Reading a nanobody interface on an HK97 gp10 family phage protein

The surface that this nanobody covers is made of two helical stretches, one near each end of the target chain, together with their neighboring loops. Leucine, isoleucine and valine side chains lie there among charged lysines and arginines. The target is an HK97 gp10 family phage protein, or possibly one domain of it. Every structure and outcome here is a computer prediction of binding, and none is a measurement.

Target sequence: MSKFTIEDFIGRLNEVQKLLPDEAEKVMQTGTNKMKKAIEKRTPITGKNHKNKLRYSWKKRVTGASINTLRGEIYSKAPHFHLVERGHIKLNRKGEPIGFVQGKFFKEKAIDENIDDIKSDMKEKLLRRIKRKLRG

Starting nanobody: EVQLVESGGGLVQAGGSLRLSCAASGSTSSVLQRRWYRQAPGKQRELVASILILDITEYVDSVKGRFTISRDNAENTLYLQMNSLKPEDTAVYYCWDMRAGPNNPRYWGQGTQVTVSS

The predicted pose of the binder on its target:
């Protein structure tokens, strides 16, 4: 199983979640989805059948609302994730080594390229939503 | 019921400074937002500064860089530091408070006079 988690992107998320839970959850949902799409974009299309590919195995969920520890999780249970991400020894039909398939590190690259921008965007959006919600 | 009491107003010459305080009492509910308003003679009451959760602050353009809104969590007190005061800042200053709860109740203080002489 492969998993990445977005947590307290603003440093005081629990304060917002306590007082304005809908706003905190909406921003976490949007940011988590944006990261999931970034991971999907870098996930290779593998195998002979286009359906049920590794690219389409990614799921997201937002958890921890009930315990004031809001988290955005992106995960895949695809059994071949490790082989594609980290590489593997290639074998012939006789079980003999014939080479090495280099790892693509697509999840790691997607995270490294996008996470700072996504967190910054989430922070900006949350601050804007707070201002809008509390103007009265 | 929340009660708000302003203090720290007075007479000051242009270029001077004052620090306004607003003490809140009567409720334990969390503060969602606090504001300073002001009203000059013959004019409508106007927003001066606000502070929200996470200490997000906003100011009317005419006071940016000169006024600072802040709060003391332990003393349940709101402040307005006013620097580089101008005669145009002359007004009664009011604090305003929004609390968490049904309909997010809002409260006004009675006001404190600030007079800036040229």

Residues are numbered sequentially along each chain, with no antibody scheme. At the start, the binder's CDR1 rests Leu32 and Gln33 against target Leu134. CDR2 lays Leu52, Ile53, Leu54 and Ile56 across the two helices, while its Asp55 and Glu58 form salt bridges with target Arg12 and Lys131. Each round makes replacements in the incumbent, the best design so far, and is judged against it.

Q: What happens with L32N+I53T, in CDR1 and CDR2?

A: The predicted effect is strongly negative, and the starting design stays. Binder Leu32 lies against target Leu19 and Leu134, and Ile53 against Val16, Leu20 and Ile130. With the replacements, the nanobody cannot be placed reliably. Smaller, polar side chains probably cover this greasy patch poorly, though either could be responsible.

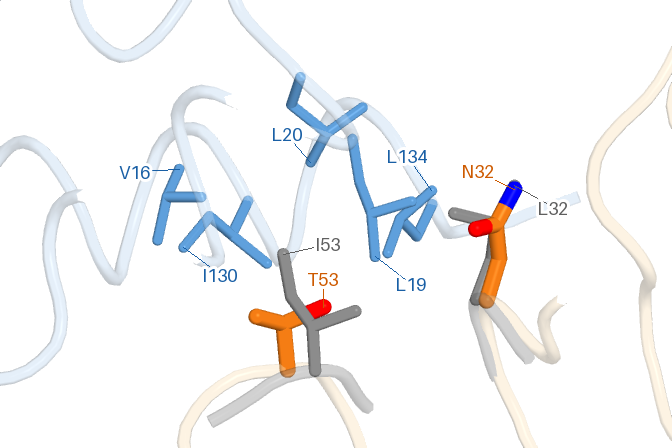
L32N+I53T laid onto the earlier pose, with old side chains in gray, new ones in orange, and target Val16, Leu19, Leu20, Ile130 and Leu134 in blue. These views use one predicted model apiece and draw its polar contacts as dashes; the text follows the consensus of the predictions, so the two can differ.

Q: How does L52M+L54I, within CDR2, fare?

A: It is computed to be favorable and becomes the incumbent. Binder Met52 keeps leucine's contacts with target Ile130, Lys131 and Leu134. Ile54 still meets Arg12, Glu15 and Val16 and now reaches Ile130, although the backbone hydrogen bond to Arg12 is absent. Binder Ile53 also picks up target Leu19. Reshaping these side chains while keeping them nonpolar may improve the fit, but the credit belongs to the pair.

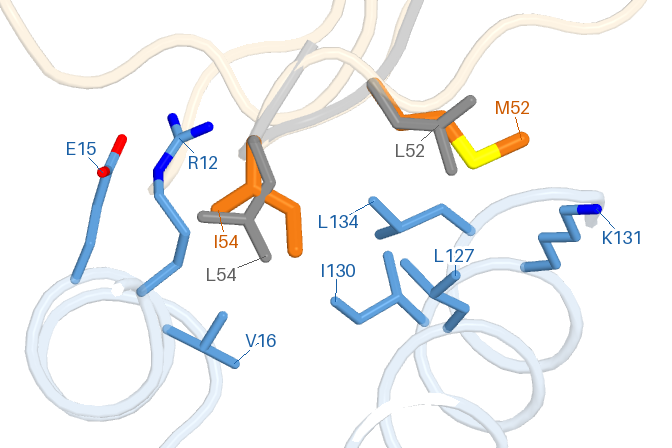
L52M+L54I with target Arg12, Glu15, Val16, Ile130, Lys131 and Leu134.

Q: What about S30G+I54N, in CDR1 and CDR2?

A: This pair is computed to be highly unfavorable and is dropped. In the incumbent, binder Ser30 touches target Leu19, and Ile54 spans Val16 and Ile130. The variant yields no trustworthy complex. Asparagine may be too polar for that spot, and glycine may loosen CDR1.

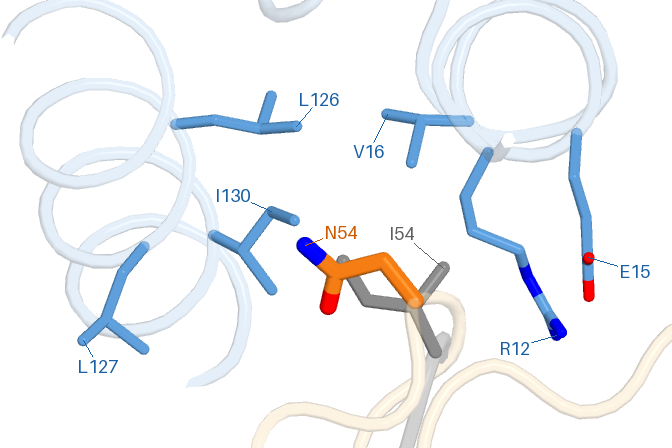
I54N beside target Arg12, Glu15, Val16 and Ile130.

Q: Suppose we put two tyrosines into CDR2, M52Y+I53Y?

A: The predicted effect is negative, so the incumbent holds. Binder Tyr52 touches the same residues as methionine. Tyr53 gains a hydrogen bond to the backbone of target Val16 but loses Ile130. Elsewhere, binder Gln33 loses its hydrogen bond to target Leu134, Ile54 leaves Glu15, and Ile56 leaves Ile130. The bulky rings seem to disturb their neighbors.

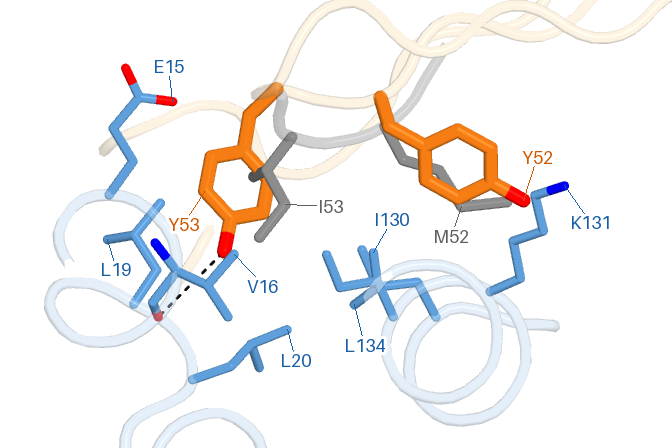
M52Y+I53Y with target Val16, Leu19, Leu20, Ile130, Lys131 and Leu134.

Q: What does N104F do in CDR3?

A: It has a large negative predicted effect and is set aside. Binder Asn104 has no consistent contact with the target, yet the phenylalanine variant cannot be docked with confidence. The contacts offer no explanation.

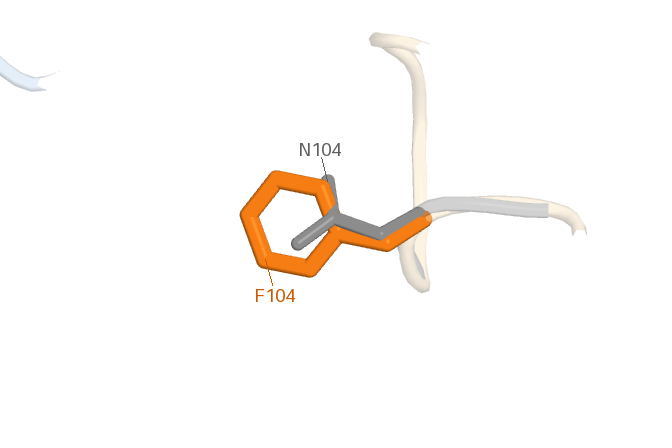
N104F laid onto the earlier pose, with no target residue near enough to draw.

Q: And M98F, also in CDR3?

A: The replacement is computed to be very unfavorable, and methionine stays. Binder Met98 only grazes target Leu134, and with phenylalanine no dependable binding arrangement emerges. A rigid ring may fit badly where a flexible chain fits, or may alter the loop.

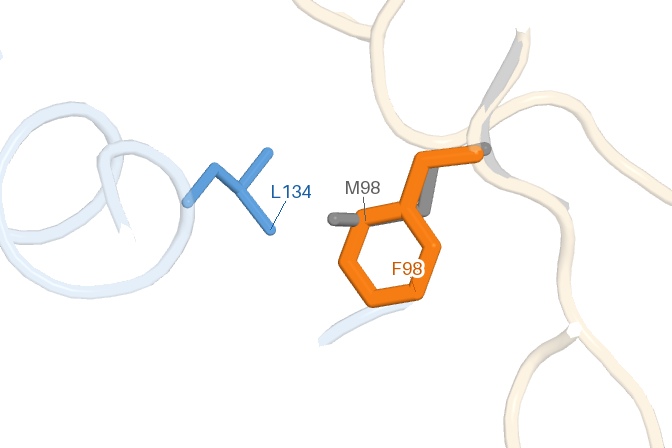
M98F laid onto the earlier pose, next to target Leu134.

Q: Where does S30I+I54K take us?

A: The predicted effect is sharply negative, and neither is kept. The position of the nanobody becomes uncertain, so we can reason only from the old contacts. Lysine at binder position 54 would bring a positive charge near target Arg12 and the nonpolar Val16 and Ile130. That is a plausible penalty, but the bulkier Ile30 beside target Leu19 could also contribute.

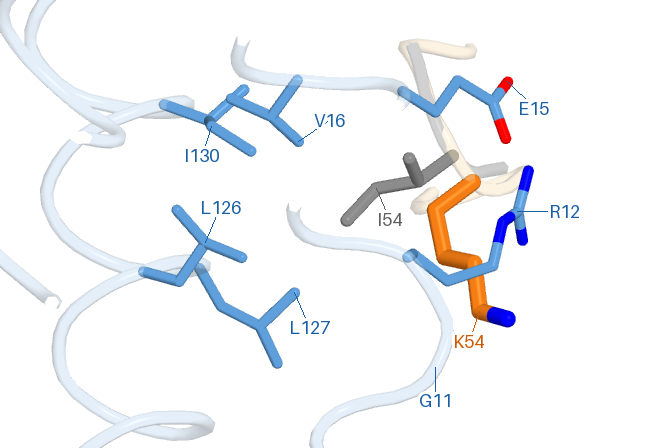
I54K laid onto the earlier pose, near target Arg12, Glu15, Val16 and Ile130.

Q: What comes of M52I+R106K, in CDR2 and CDR3?

A: It is computed to be strongly unfavorable, leaving the incumbent unchanged. Binder Ile52 keeps target Ile130 and Leu134 but loses Lys131, and Lys106 gives up arginine's faint touch on Gly136. Binder Gln33 and Arg35 both lose hydrogen bonds to the backbone of target Leu134, and Ile54 leaves Glu15. These chemically mild replacements may shift how the nanobody sits on the end of the target chain.

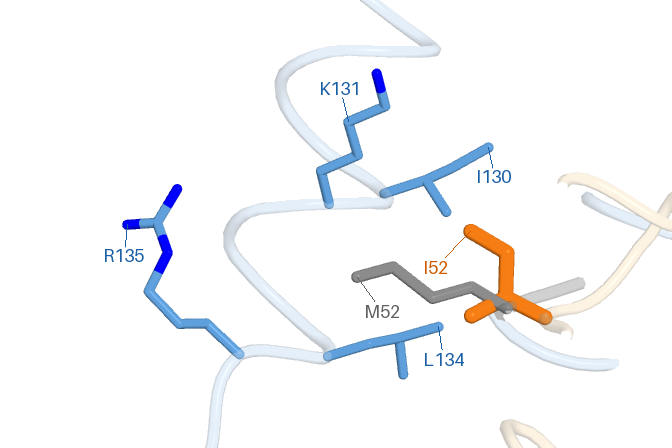
M52I with target Ile130, Lys131, Leu134 and Arg135.

Q: What do you expect from T57I, in CDR2?

A: The predicted effect is positive, and Ile57 joins the incumbent. Neither threonine nor isoleucine here makes lasting contact with the target, so direct packing does not explain the gain. Isoleucine might steady the strand carrying binder Ile56 and Glu58, but that is conjecture.

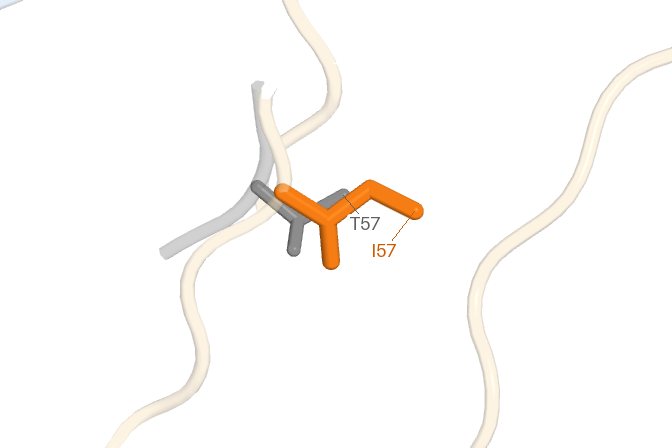
T57I, with no target residue close enough to be shown.

Q: How about I53L+I56V, both in CDR2?

A: The pair is computed to be unfavorable and is not kept. Binder Leu53 retains target Leu19 and Leu20 but trades Val16 and Ile130 for Leu134. The shorter Val56 no longer reaches Leu127. Binder Ser30 gains target Leu19 and Met52 gains Ile130, while Ile54 loses a contact it now has with Ile10. Both replacements are nonpolar, which suggests that reach and branching matter too.

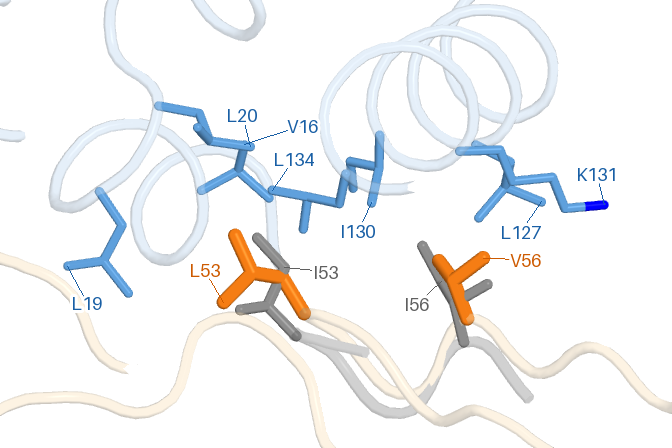
I53L+I56V with target Val16, Leu19, Leu20, Leu127, Ile130 and Leu134.

Q: What follows from M52I+I54L?

A: A large negative effect is predicted, and the incumbent remains. Binder Ile52 adds target Ile130 to Lys131 and Leu134, while Leu54 swaps Ile10 for Ile130. Meanwhile binder Ile53 loses its packing on target Val16, Glu58 on Lys131, and Met98 on Leu134. Isoleucine's branch near the backbone may suit position 52 poorly, but in both of its appearances another replacement comes with it.

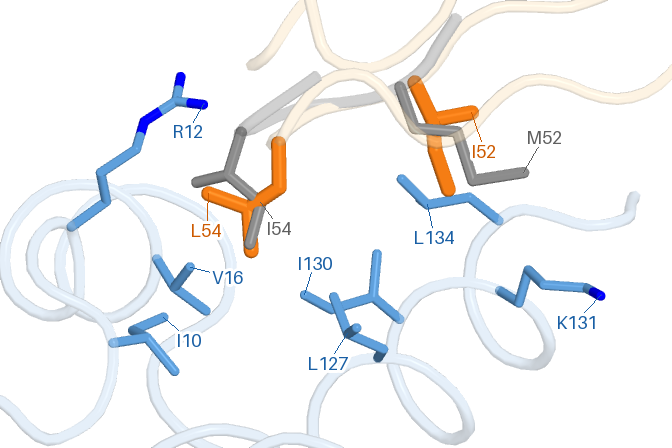
M52I+I54L with target Ile10, Arg12, Val16, Ile130, Lys131 and Leu134.

Q: What is the result of A100K+N104F, in CDR3?

A: It is computed to be favorable, and both are carried forward. Neither binder Ala100 nor Asn104 engages the target steadily. Now Lys100 lies against target Leu19 and hydrogen-bonds to its backbone, while Phe104 rests on Lys133 and Leu134, so CDR3 reaches both helices. Recall that N104F alone was strongly unfavorable. Its effect appears to depend on context, perhaps on Lys100, though Ile57 has also arrived since then.

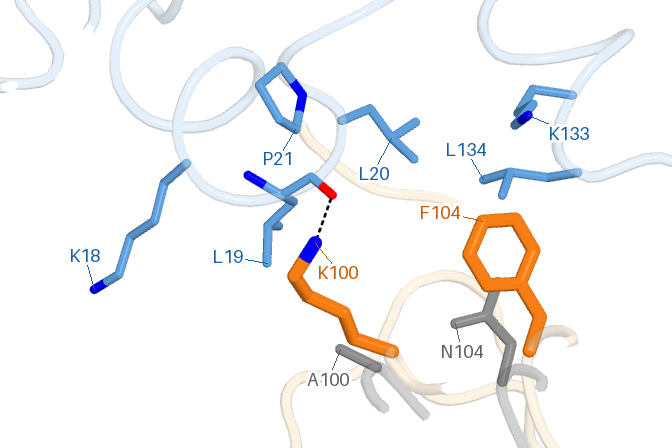
A100K+N104F with target Lys18, Leu19, Leu20, Lys133 and Leu134.

Q: What does L32S do in CDR1?

A: Its predicted effect is strongly negative, and leucine stays. Binder Ser32 still touches target Leu19 and Leu134, but a small polar group probably buries much less of them. Binder Ile53 loses target Leu20 as Phe104 gains it, and the hydrogen bond from Lys100 moves from Leu19 to Lys18. Touching the same residues need not mean filling the same space.

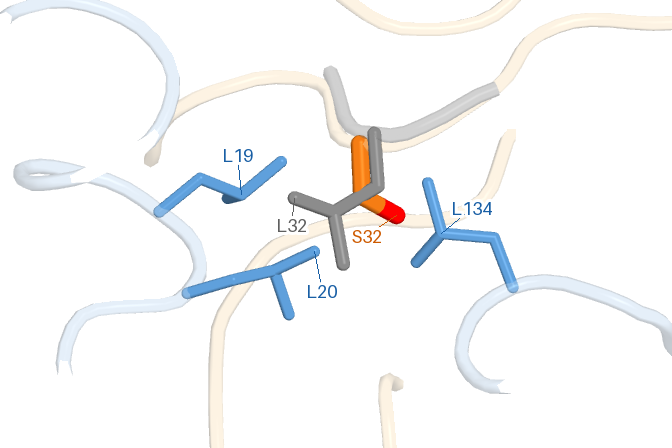
L32S with target Leu19, Leu20 and Leu134.

Q: And L32F+R106H, in CDR1 and CDR3?

A: This is computed to be highly unfavorable and is discarded. Binder Phe32 keeps target Leu19 and Leu134, while His106 loses arginine's light contact with Arg135 and Gly136. Binder Arg35 loses its hydrogen bonds to the backbone of target Leu134 and Gly136, and Ile53 leaves Val16. The ring at 32 may be too bulky, although its effect cannot be separated from that of histidine.

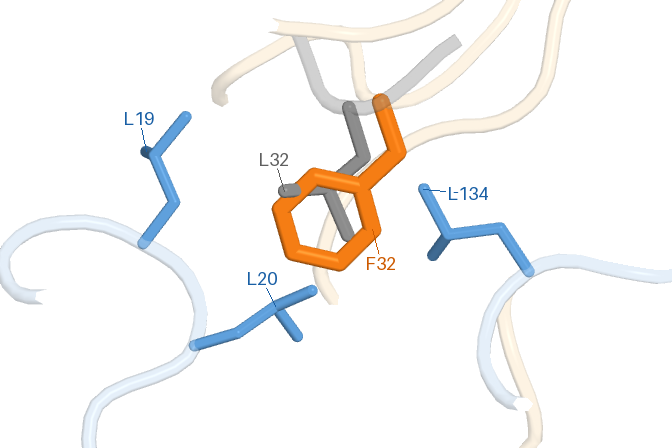
L32F with target Leu19, Leu20 and Leu134.

Q: What happens with D55E+F104L, in CDR2 and CDR3?

A: The predicted effect is negative, so the incumbent stands. Binder Glu55 only brushes target Arg12, where aspartate forms a salt bridge, and Leu104 scarcely reaches Lys133 and Leu134. Binder Leu32 gains target Leu20, and Lys100 again shifts its hydrogen bond from Leu19 to Lys18. Keeping the charge or the greasiness seems insufficient when the length changes.

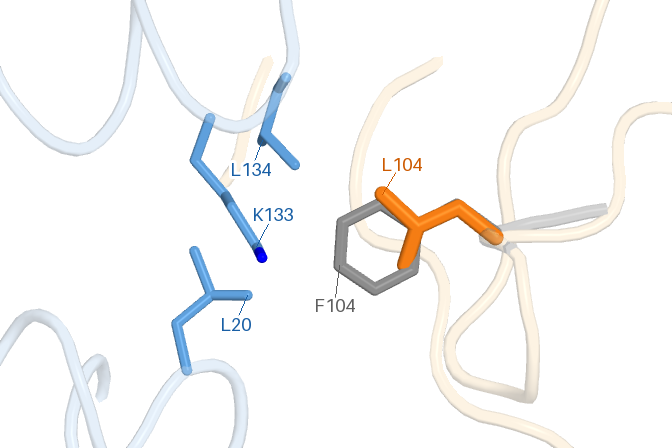
F104L with target Leu20, Lys133 and Leu134.

The best design overall carries L52M+L54I+T57I+A100K+N104F. Its predicted binding is far better than that of the start, and its interface is modelled with confidence.

Final nanobody: EVQLVESGGGLVQAGGSLRLSCAASGSTSSVLQRRWYRQAPGKQRELVASIMIIDIIEYVDSVKGRFTISRDNAENTLYLQMNSLKPEDTAVYYCWDMRKGPNFPRYWGQGTQVTVSS

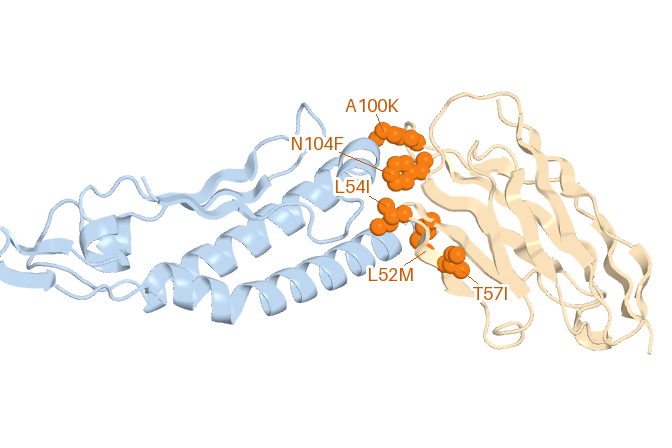
The whole final complex, with the target in pale blue, the binder in pale orange, and side chains that differ from the start as orange spheres.

What this target wants, according to the predictions, is well-fitted nonpolar cover for its Val16, Leu19, Leu20, Leu127, Ile130 and Leu134. On the binder, they favor leucine at 32, methionine at 52 and 98, and isoleucine at 53, 54 and 56, with Ile57 helping without steady contact. Around that core, they favor binder Asp55 and Glu58 opposite target Arg12 and Lys131, and binder Gln33 and Arg35 hydrogen-bonding to the backbone at the target's C-terminal end. In CDR3, they favor Lys100 and Phe104 together.

The predictions argue against serine at 32 and phenylalanine at 98. Less firmly, because these were tried only in pairs, they discourage polar or charged side chains at 54, aromatic rings at 32, 52 and 53, isoleucine at 52, and even conservative replacements at 53, 55, 56 and 106.